Designing a minibinder for an ABM domain-containing protein from Listeriaceae

A phenylalanine on one strand of the target, an ABM domain-containing protein from Listeriaceae, joins several isoleucines in a hydrophobic patch. Around it lie lysine-bearing helices and a strand with backbone groups available for hydrogen bonding. The binder is a helical protein of 76 residues.

Target sequence: MKIAFGLITKFKAHPGNRKALVNILLEAATGLDKYNACIQYVVSVNEDDPDTVIVTEVWTDSGHHKASLDNEEVKAVIERAKPLIASIEKSVSMDVVGGKGL

Starting binder: SPSRKLRRYAREMVDLAKQEDSKGFFRAVKKYRKLLSKKERKQLKRVVEEMKEEEADSDEMKRIFAQHPFALQLLV

Here is the predicted structure of the unmutated complex.
Amino acid sequence: MKIAFGLITKFKAHPGNRKALVNILLEAATGLDKYNACIQYVVSVNEDDPDTVIVTEVWTDSGHHKASLDNEEVKAVIERAKPLIASIEKSVSMDVVGGKGL
Amino acid sequence: SPSRKLRRYAREMVDLAKQEDSKGFFRAVKKYRKLLSKKERKQLKRVVEEMKEEEADSDEMKRIFAQHPFALQLLV
Repeated sequence: MKIAFGLITKFKAHPGNRKALVNILLEAATGLDKYNACIQYVVSVNEDDPDTVIVTEVWTDSGHHKASLDNEEVKAVIERAKPLIASIEKSVSMDVVGGKGL
Repeated sequence: SPSRKLRRYAREMVDLAKQEDSKGFFRAVKKYRKLLSKKERKQLKRVVEEMKEEEADSDEMKRIFAQHPFALQLLV
């Protein structure tokens, strides 16, 4: 009963760099408007955890998500994000079974 | 063909992915980004991807391997 591919990624930014990382990820989200396969791309923060950025994604399938990482514009954004990322704390892939907004 | 060194590093990274050890996988990415030349990092990424394809023998394993493409892109 899977209807989509879901991914949650918890990033830890280097101290002082969270805002810059958020801005770069939101720029990536704007670029994803051209990808019909990208259903959701949400960037979230929590003031109680000042270095953490959480990205929640929904894609039609994992293949389209993986293919997007080979796109040259996406690679350029990733290159800018690279020096700001201290850690990837968690990556979880998910079978999306439904929900409001889908 | 990839060196014995790069096959050893790829084995480590794929095993971390199978264990769902996201922190460990990214630590390996950072380690090899510093240790290896740009050419070697691209080659390591290819070997990791090939090894994952060879070992994706179930739907569960394919789903687990779908967790790390972004982190792997940070290698190169």

Every structure and effect described here comes from computational prediction, and none has been measured. Each mutant is made from the best binder so far, called the working design, and is compared with it.

1. Q: Binder Ala66 rests against target Phe5, and binder Gln67 lies along target Ser91, Val92 and Ser93. Does A66I/Q67N strengthen the binder's hold on the target? A: No, predicted binding gets far weaker, and the starting design stays. The mutant cannot be placed reliably, so its contacts are unknown. Isoleucine may crowd Phe5, or the shorter asparagine may fall short of the strand.

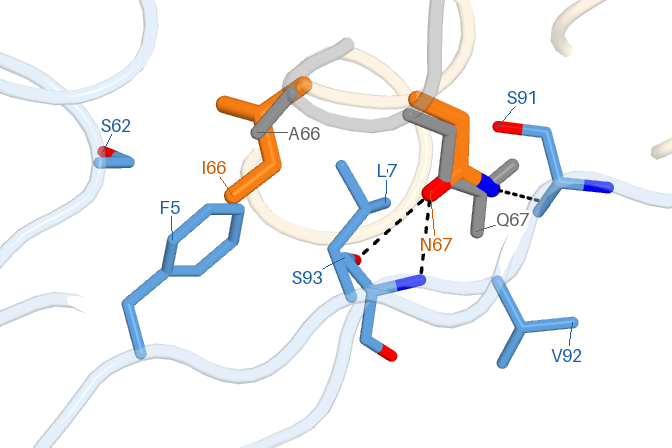
Q67N and A66I near target Phe5, Leu7 and Ser91 to Ser93, with old side chains in gray, new ones in orange and target residues in blue. Throughout, dashed lines are the polar contacts of just the one model drawn; only those that persist from model to model count as bonds in the text.

2. Q: Binder Glu49 forms a salt bridge with target Lys66, and binder Phe70 sits among target Phe11, Ile78, Ile85 and Ile88. Does E49P/F70D bind more tightly or more loosely than the working design? A: Much more loosely, by prediction, and it is dropped. No dependable complex emerges. Burying a charged aspartate among hydrophobic residues is costly, and proline can break the binder's third helix, so either mutation could be responsible.

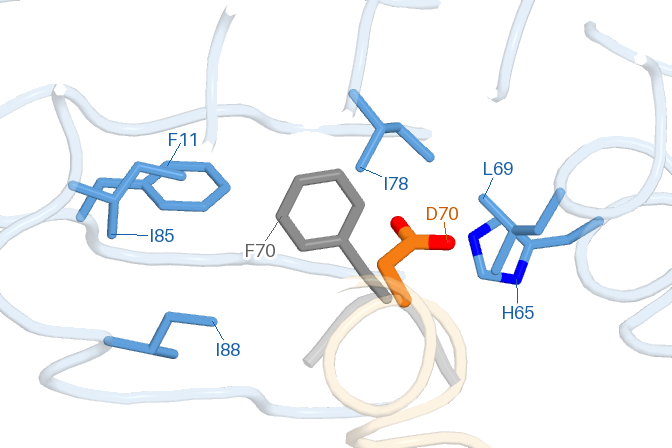
F70D laid onto the earlier design's pose, with target Phe11, Ile78, Ile85 and Ile88.

3. Q: Binder Ser22 touches target Lys90 and hydrogen-bonds to the backbone of target Ser91, while binder Pro69 only grazes target His65, Lys66 and Leu69. Is S22A/P69L favorable or unfavorable for binding? A: Favorable, as computed, and both mutations enter the working design. Ala22 keeps the Lys90 contact without the hydrogen bond, and the new leucine settles against the helix residues that proline grazed. Binder Arg63 and Leu74 gain contacts with target Met94 and Ile78 respectively, although binder Glu49 loses its salt bridge. Fuller packing at position 69 is a plausible reason, but neither mutation is tested alone.

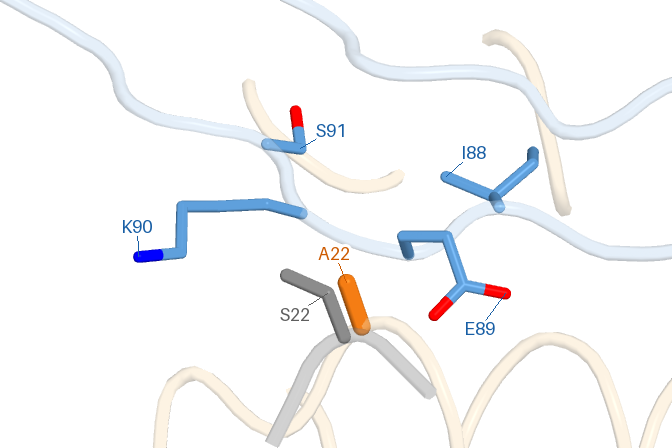
S22A beside target Ile88, Glu89, Lys90 and Ser91.

4. Q: Binder Gln67 now hydrogen-bonds to target Ser91 and Ser93, and binder Leu69 contacts target His65, Lys66 and Leu69. Does Q67T/L69F lose or gain affinity? A: Neither; predicted affinity is about the same, and the working design is unchanged. Thr67 keeps some hydrogen bonds but lacks those from the glutamine side chain to the target backbone. Phe69 touches His65 and Lys66 but misses the target's leucine. The salt bridge from binder Glu49 to target Lys66 returns, so small gains and losses may cancel.

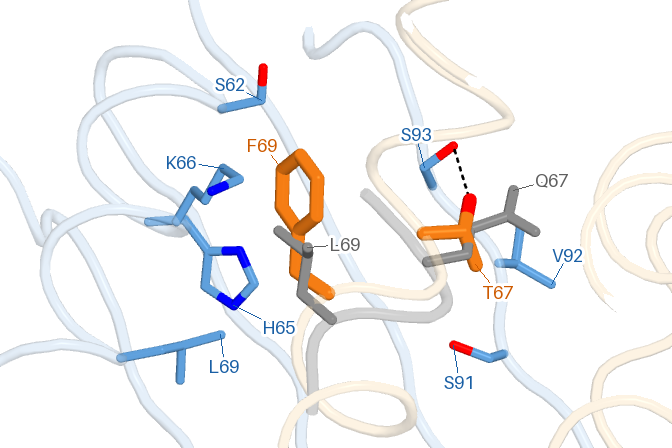
Q67T and L69F with target His65, Lys66, Leu69 and Ser91 to Ser93.

5. Q: Binder Arg33 lies against target Lys82, while binder Glu53 and Ala71 just brush target Lys66 and Ile88 respectively. Is R33W/E53Y/A71V an improvement over the working design? A: No, it is a large step backward in predicted binding and is set aside. Its position on the target is too uncertain to read contacts from. All three side chains become bulkier, so crowding is possible, but the cause is unresolved.

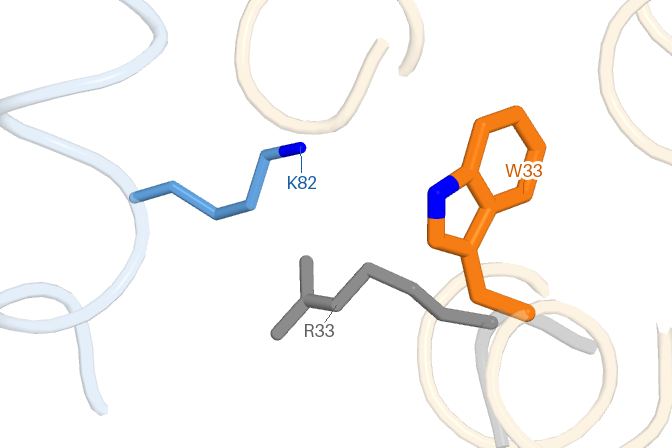
R33W overlaid on the earlier design's pose, next to target Lys82.

6. Q: Binder Gln67 bonds to the target strand at Ser91 and Ser93, and binder Gln73 leans on target Ile78. Does Q67R/Q73G leave affinity intact? A: No, modelled affinity drops, and neither mutation is kept. Arg67 still lies along the strand but loses the side-chain bonds to its backbone. Gly73 gives up Ile78 and only skims target Lys82, which now has the like charge of binder Arg33 close by. These changes may all contribute, as may glycine's tendency to loosen a helix.

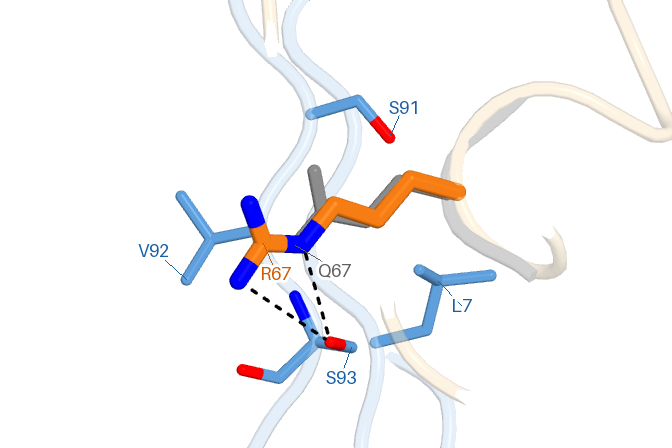
Q67R with target Leu7, Ser91, Val92 and Ser93.

7. Q: Binder Gln67 bonds to the target strand, binder Ala71 lightly touches target Ile88, and binder Leu74 meets target Ile78, Lys82 and Ile85. Does Q67L/A71N/L74Y strengthen binding? A: No, binding is expected to be far weaker, so the working design stands. No trustworthy arrangement is found. Leucine cannot make glutamine's side-chain hydrogen bonds, and the other mutations bring larger, more polar groups toward isoleucines. Any of these could be the problem.

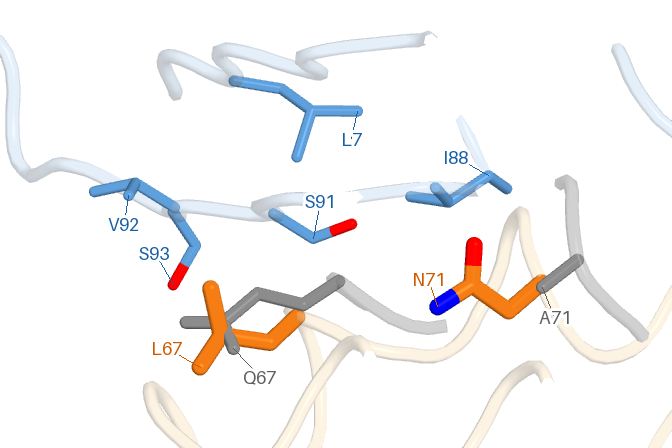
Q67L and A71N near target Leu7, Ile88 and Ser91 to Ser93.

8. Q: Binder Ala22 sits against target Lys90. Does A22L bind more tightly or more loosely than the working design? A: Far more loosely in the prediction, and alanine stays. Leu22 reaches target Ile88 and Ser91 as well as Lys90, but binder Arg63, Leu69 and Leu74 lose their respective contacts with target Met94, His65 and Ile78. The larger side chain probably acts as a wedge, adding local contact while shifting the rest of the interface.

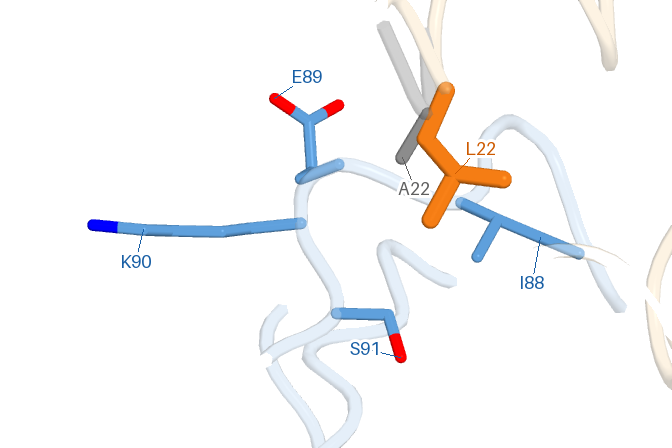
A22L beside target Ile88, Glu89, Lys90 and Ser91.

9. Q: Binder Ala22 touches target Lys90, whereas binder His68 has no consistent target partner. Is A22S/H68F favorable or unfavorable? A: Strongly unfavorable for predicted binding, and it is discarded. The mutant has no reliable placement. Serine at 22 allows a defined complex in the starting design, which casts suspicion on H68F, perhaps through the binder's own packing, though that mutation is not isolated.

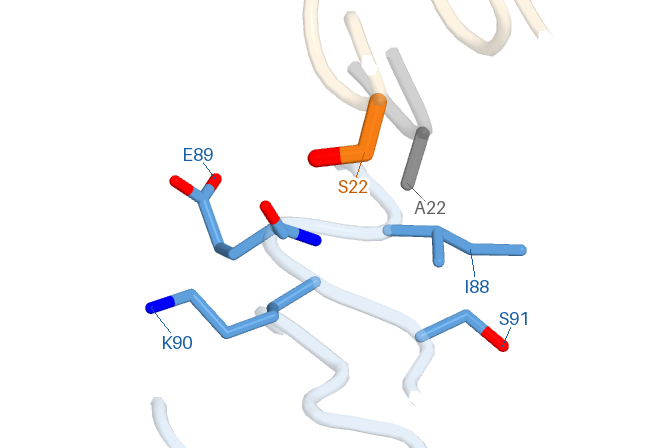
A22S laid onto the earlier design's pose, with target Ile88 to Ser91.

10. Q: Binder Phe26 covers target Ile85, Ala86, Ser87 and Ile88, binder Lys30 grazes that same alanine, and binder Gln67 bonds to target Ser91 and Ser93. Does F26R/K30E/Q67D lose or gain affinity? A: It loses a great deal of computed affinity and is not carried forward. No convincing complex remains to inspect. Replacing an aromatic ring with a charge probably spoils hydrophobic packing, and aspartate can neither reach as far as glutamine nor donate its side-chain hydrogen bonds.

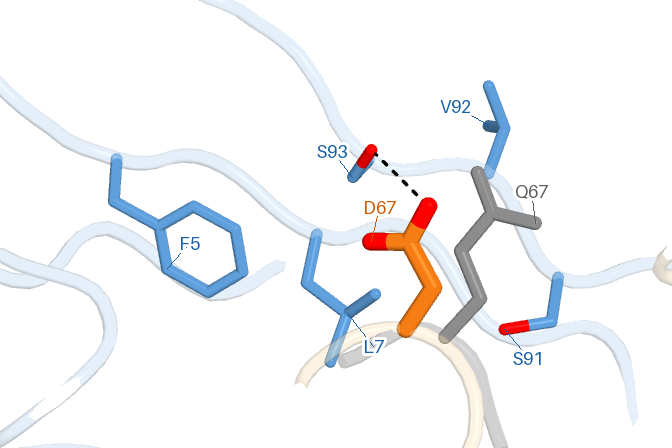
Q67D with target Phe5, Leu7 and Ser91 to Ser93.

11. Q: Binder Ala71 scarcely reaches target Ile88. Is A71L an improvement? A: No, it is a step backward in modelled binding, and the working design keeps alanine. Leu71 does pack against Ile88, but binder Arg33, Gln67 and Leu69 lose packing with target Lys82, Ser91 and Leu69 respectively. Filling this apparent gap seems to push other side chains out of place.

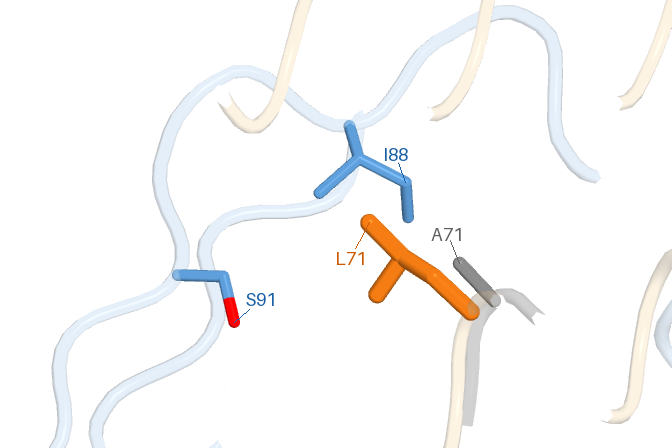
A71L near target Ile88 and Ser91.

12. Q: Binder Pro2 is in a loop with no lasting target contact, binder Ala22 touches target Lys90, and binder Leu69 rests on target His65, Lys66 and Leu69. Does P2V/A22S/L69P leave affinity intact? A: No, predicted affinity drops, and the mutant is set aside. Val2 finds no partner, Ser22 regains its bond to the backbone of target Ser91, and Pro69 again makes only glancing contact. Binder Glu49 also recovers its salt bridge. This essentially reverses mutant 3, suggesting that the restored polar contacts are worth less than the lost packing.

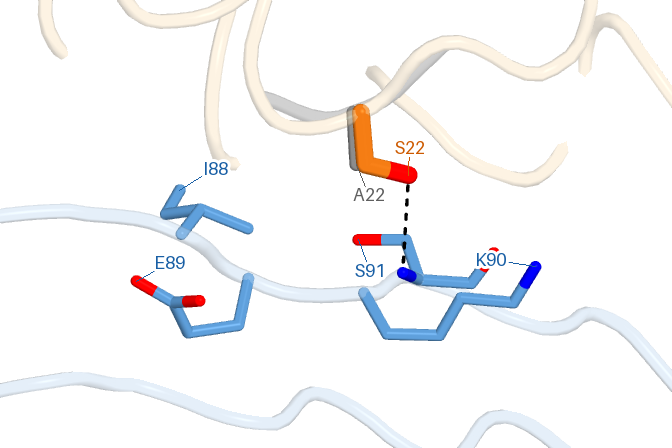
A22S with target Ile88, Glu89, Lys90 and Ser91.

13. Q: Binder Ala22 touches target Lys90, and binder Gln73 touches target Ile78. Binder Lys23 has a salt bridge to target Glu89 and a backbone hydrogen bond with target Ile88. Does A22L/K23H/Q73W strengthen the binder's hold? A: No, computed binding is far weaker, and nothing is kept. Leu22 spreads onto target Ile88 and Ser91, His23 hardly reaches Glu89, and Trp73 moves to target Leu69 and Lys75. Binder Phe26 loses target Ile85 and Ile88. A22L is already very costly alone, and the lost salt bridge may add to the damage.

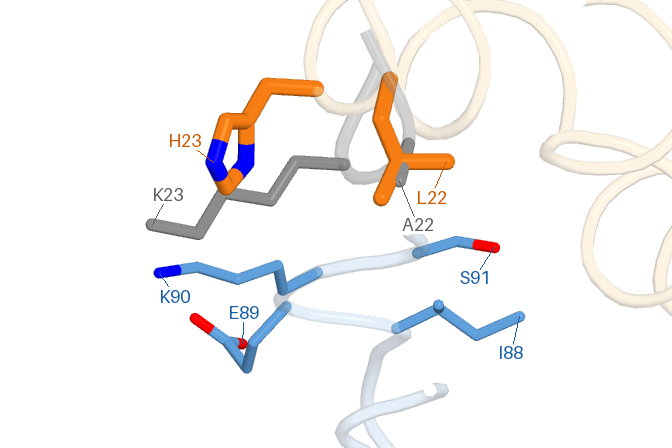
A22L and K23H beside target Ile88 to Ser91.

14. Q: Binder Arg33 lies against target Lys82. Does R33E bind more tightly or more loosely than the working design? A: More tightly, according to the prediction, and it becomes the working design. Glu33 forms a salt bridge with Lys82, and the backbone of binder Leu74 gains a hydrogen bond to the same lysine. This single mutation earns the credit, most likely because it replaces a pairing of positive charges with an attraction.

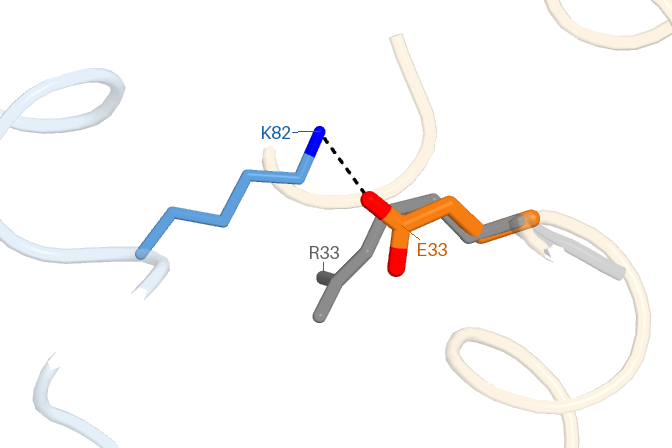
R33E next to target Lys82.

15. Q: Binder Gln67 bonds to target Ser91 and Ser93, binder Gln73 contacts target Ile78, and binder Leu74 meets target Lys82 through packing and a backbone bond. Is Q67T/Q73E/L74Q favorable or unfavorable? A: Very unfavorable for expected binding, so the working design stands. The new contacts cannot be determined. Since Thr67 is tolerated in mutant 4, the likelier trouble is added charge and polarity at 73 and 74, near the target's isoleucines.

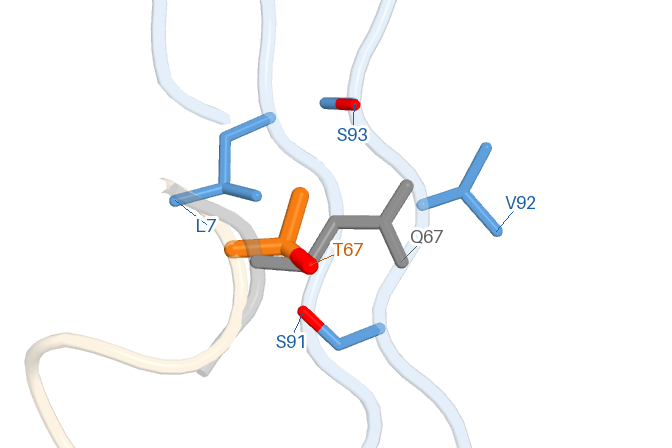
Q67T overlaid on the earlier design's pose, with target Leu7 and Ser91 to Ser93.

16. Q: Binder Gly24, Arg27 and Lys52 all sit in helices without persistent target contacts. Does G24A/R27K/K52M lose or gain affinity? A: It gains predicted affinity, and all three mutations are kept. The new residues make no stable target contact either. Binder Glu53 gains a salt bridge to target Lys66, while binder Glu49 approaches the like charge of target Asp70 and binder Leu69 loses target His65. These mixed changes do not clearly explain the gain. Alanine may steady its helix better than glycine, but no mutation can be singled out.

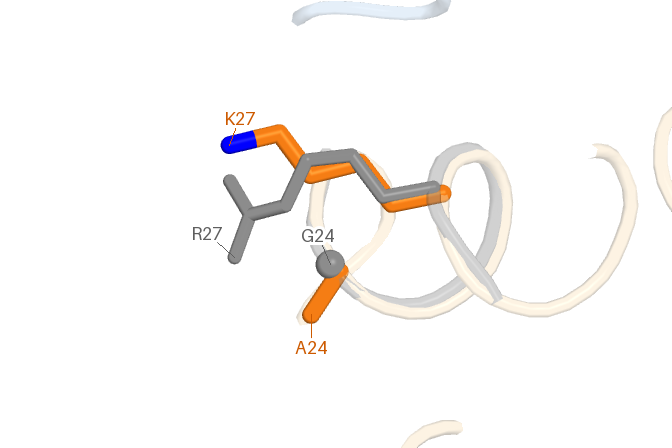
G24A and R27K, with no target residue close enough to be drawn.

The best design overall is mutant 16, which carries S22A/G24A/R27K/R33E/K52M/P69L. Its interface is modelled with confidence, and it is predicted to bind far better than the starting design.

Final binder: SPSRKLRRYAREMVDLAKQEDAKAFFKAVKKYEKLLSKKERKQLKRVVEEMMEEEADSDEMKRIFAQHLFALQLLV

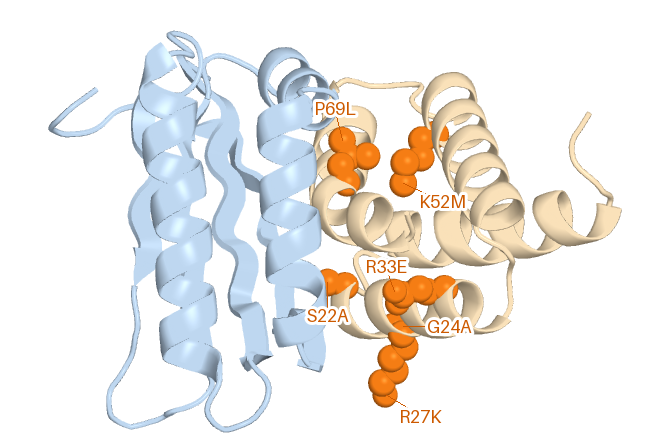
The whole final complex, with the target in pale blue, the binder in pale orange and side chains that differ from the start as orange spheres.

The predictions favor an interface carried by the binder's second and fourth helices. Its hydrophobic center places binder Phe26 over target Ile85 to Ile88 and binder Phe70 against target Phe11, Ile78 and Ile85. Binder leucines at 69 and 74 extend this packing, and binder Gln73 touches target Ile78. Mutants that put charged or polar residues at 26, 70 or 74 fare very poorly, although each carries other mutations too.

Along the target strand at Ser91 to Ser93, the predictions favor hydrogen-bonding partners, supplied by binder Arg63 and Gln67, with threonine tolerated at 67 in one pairing. Around the edge they favor opposite charges, most clearly binder Glu33 against target Lys82. Binder Lys23, Glu53 and Arg63 likewise pair with target Glu89, Lys66 and Asp95 respectively. Binder positions 22 and 71 do best kept small: leucine is to be avoided at both, since it adds local contact but costs contacts elsewhere and lowers predicted affinity.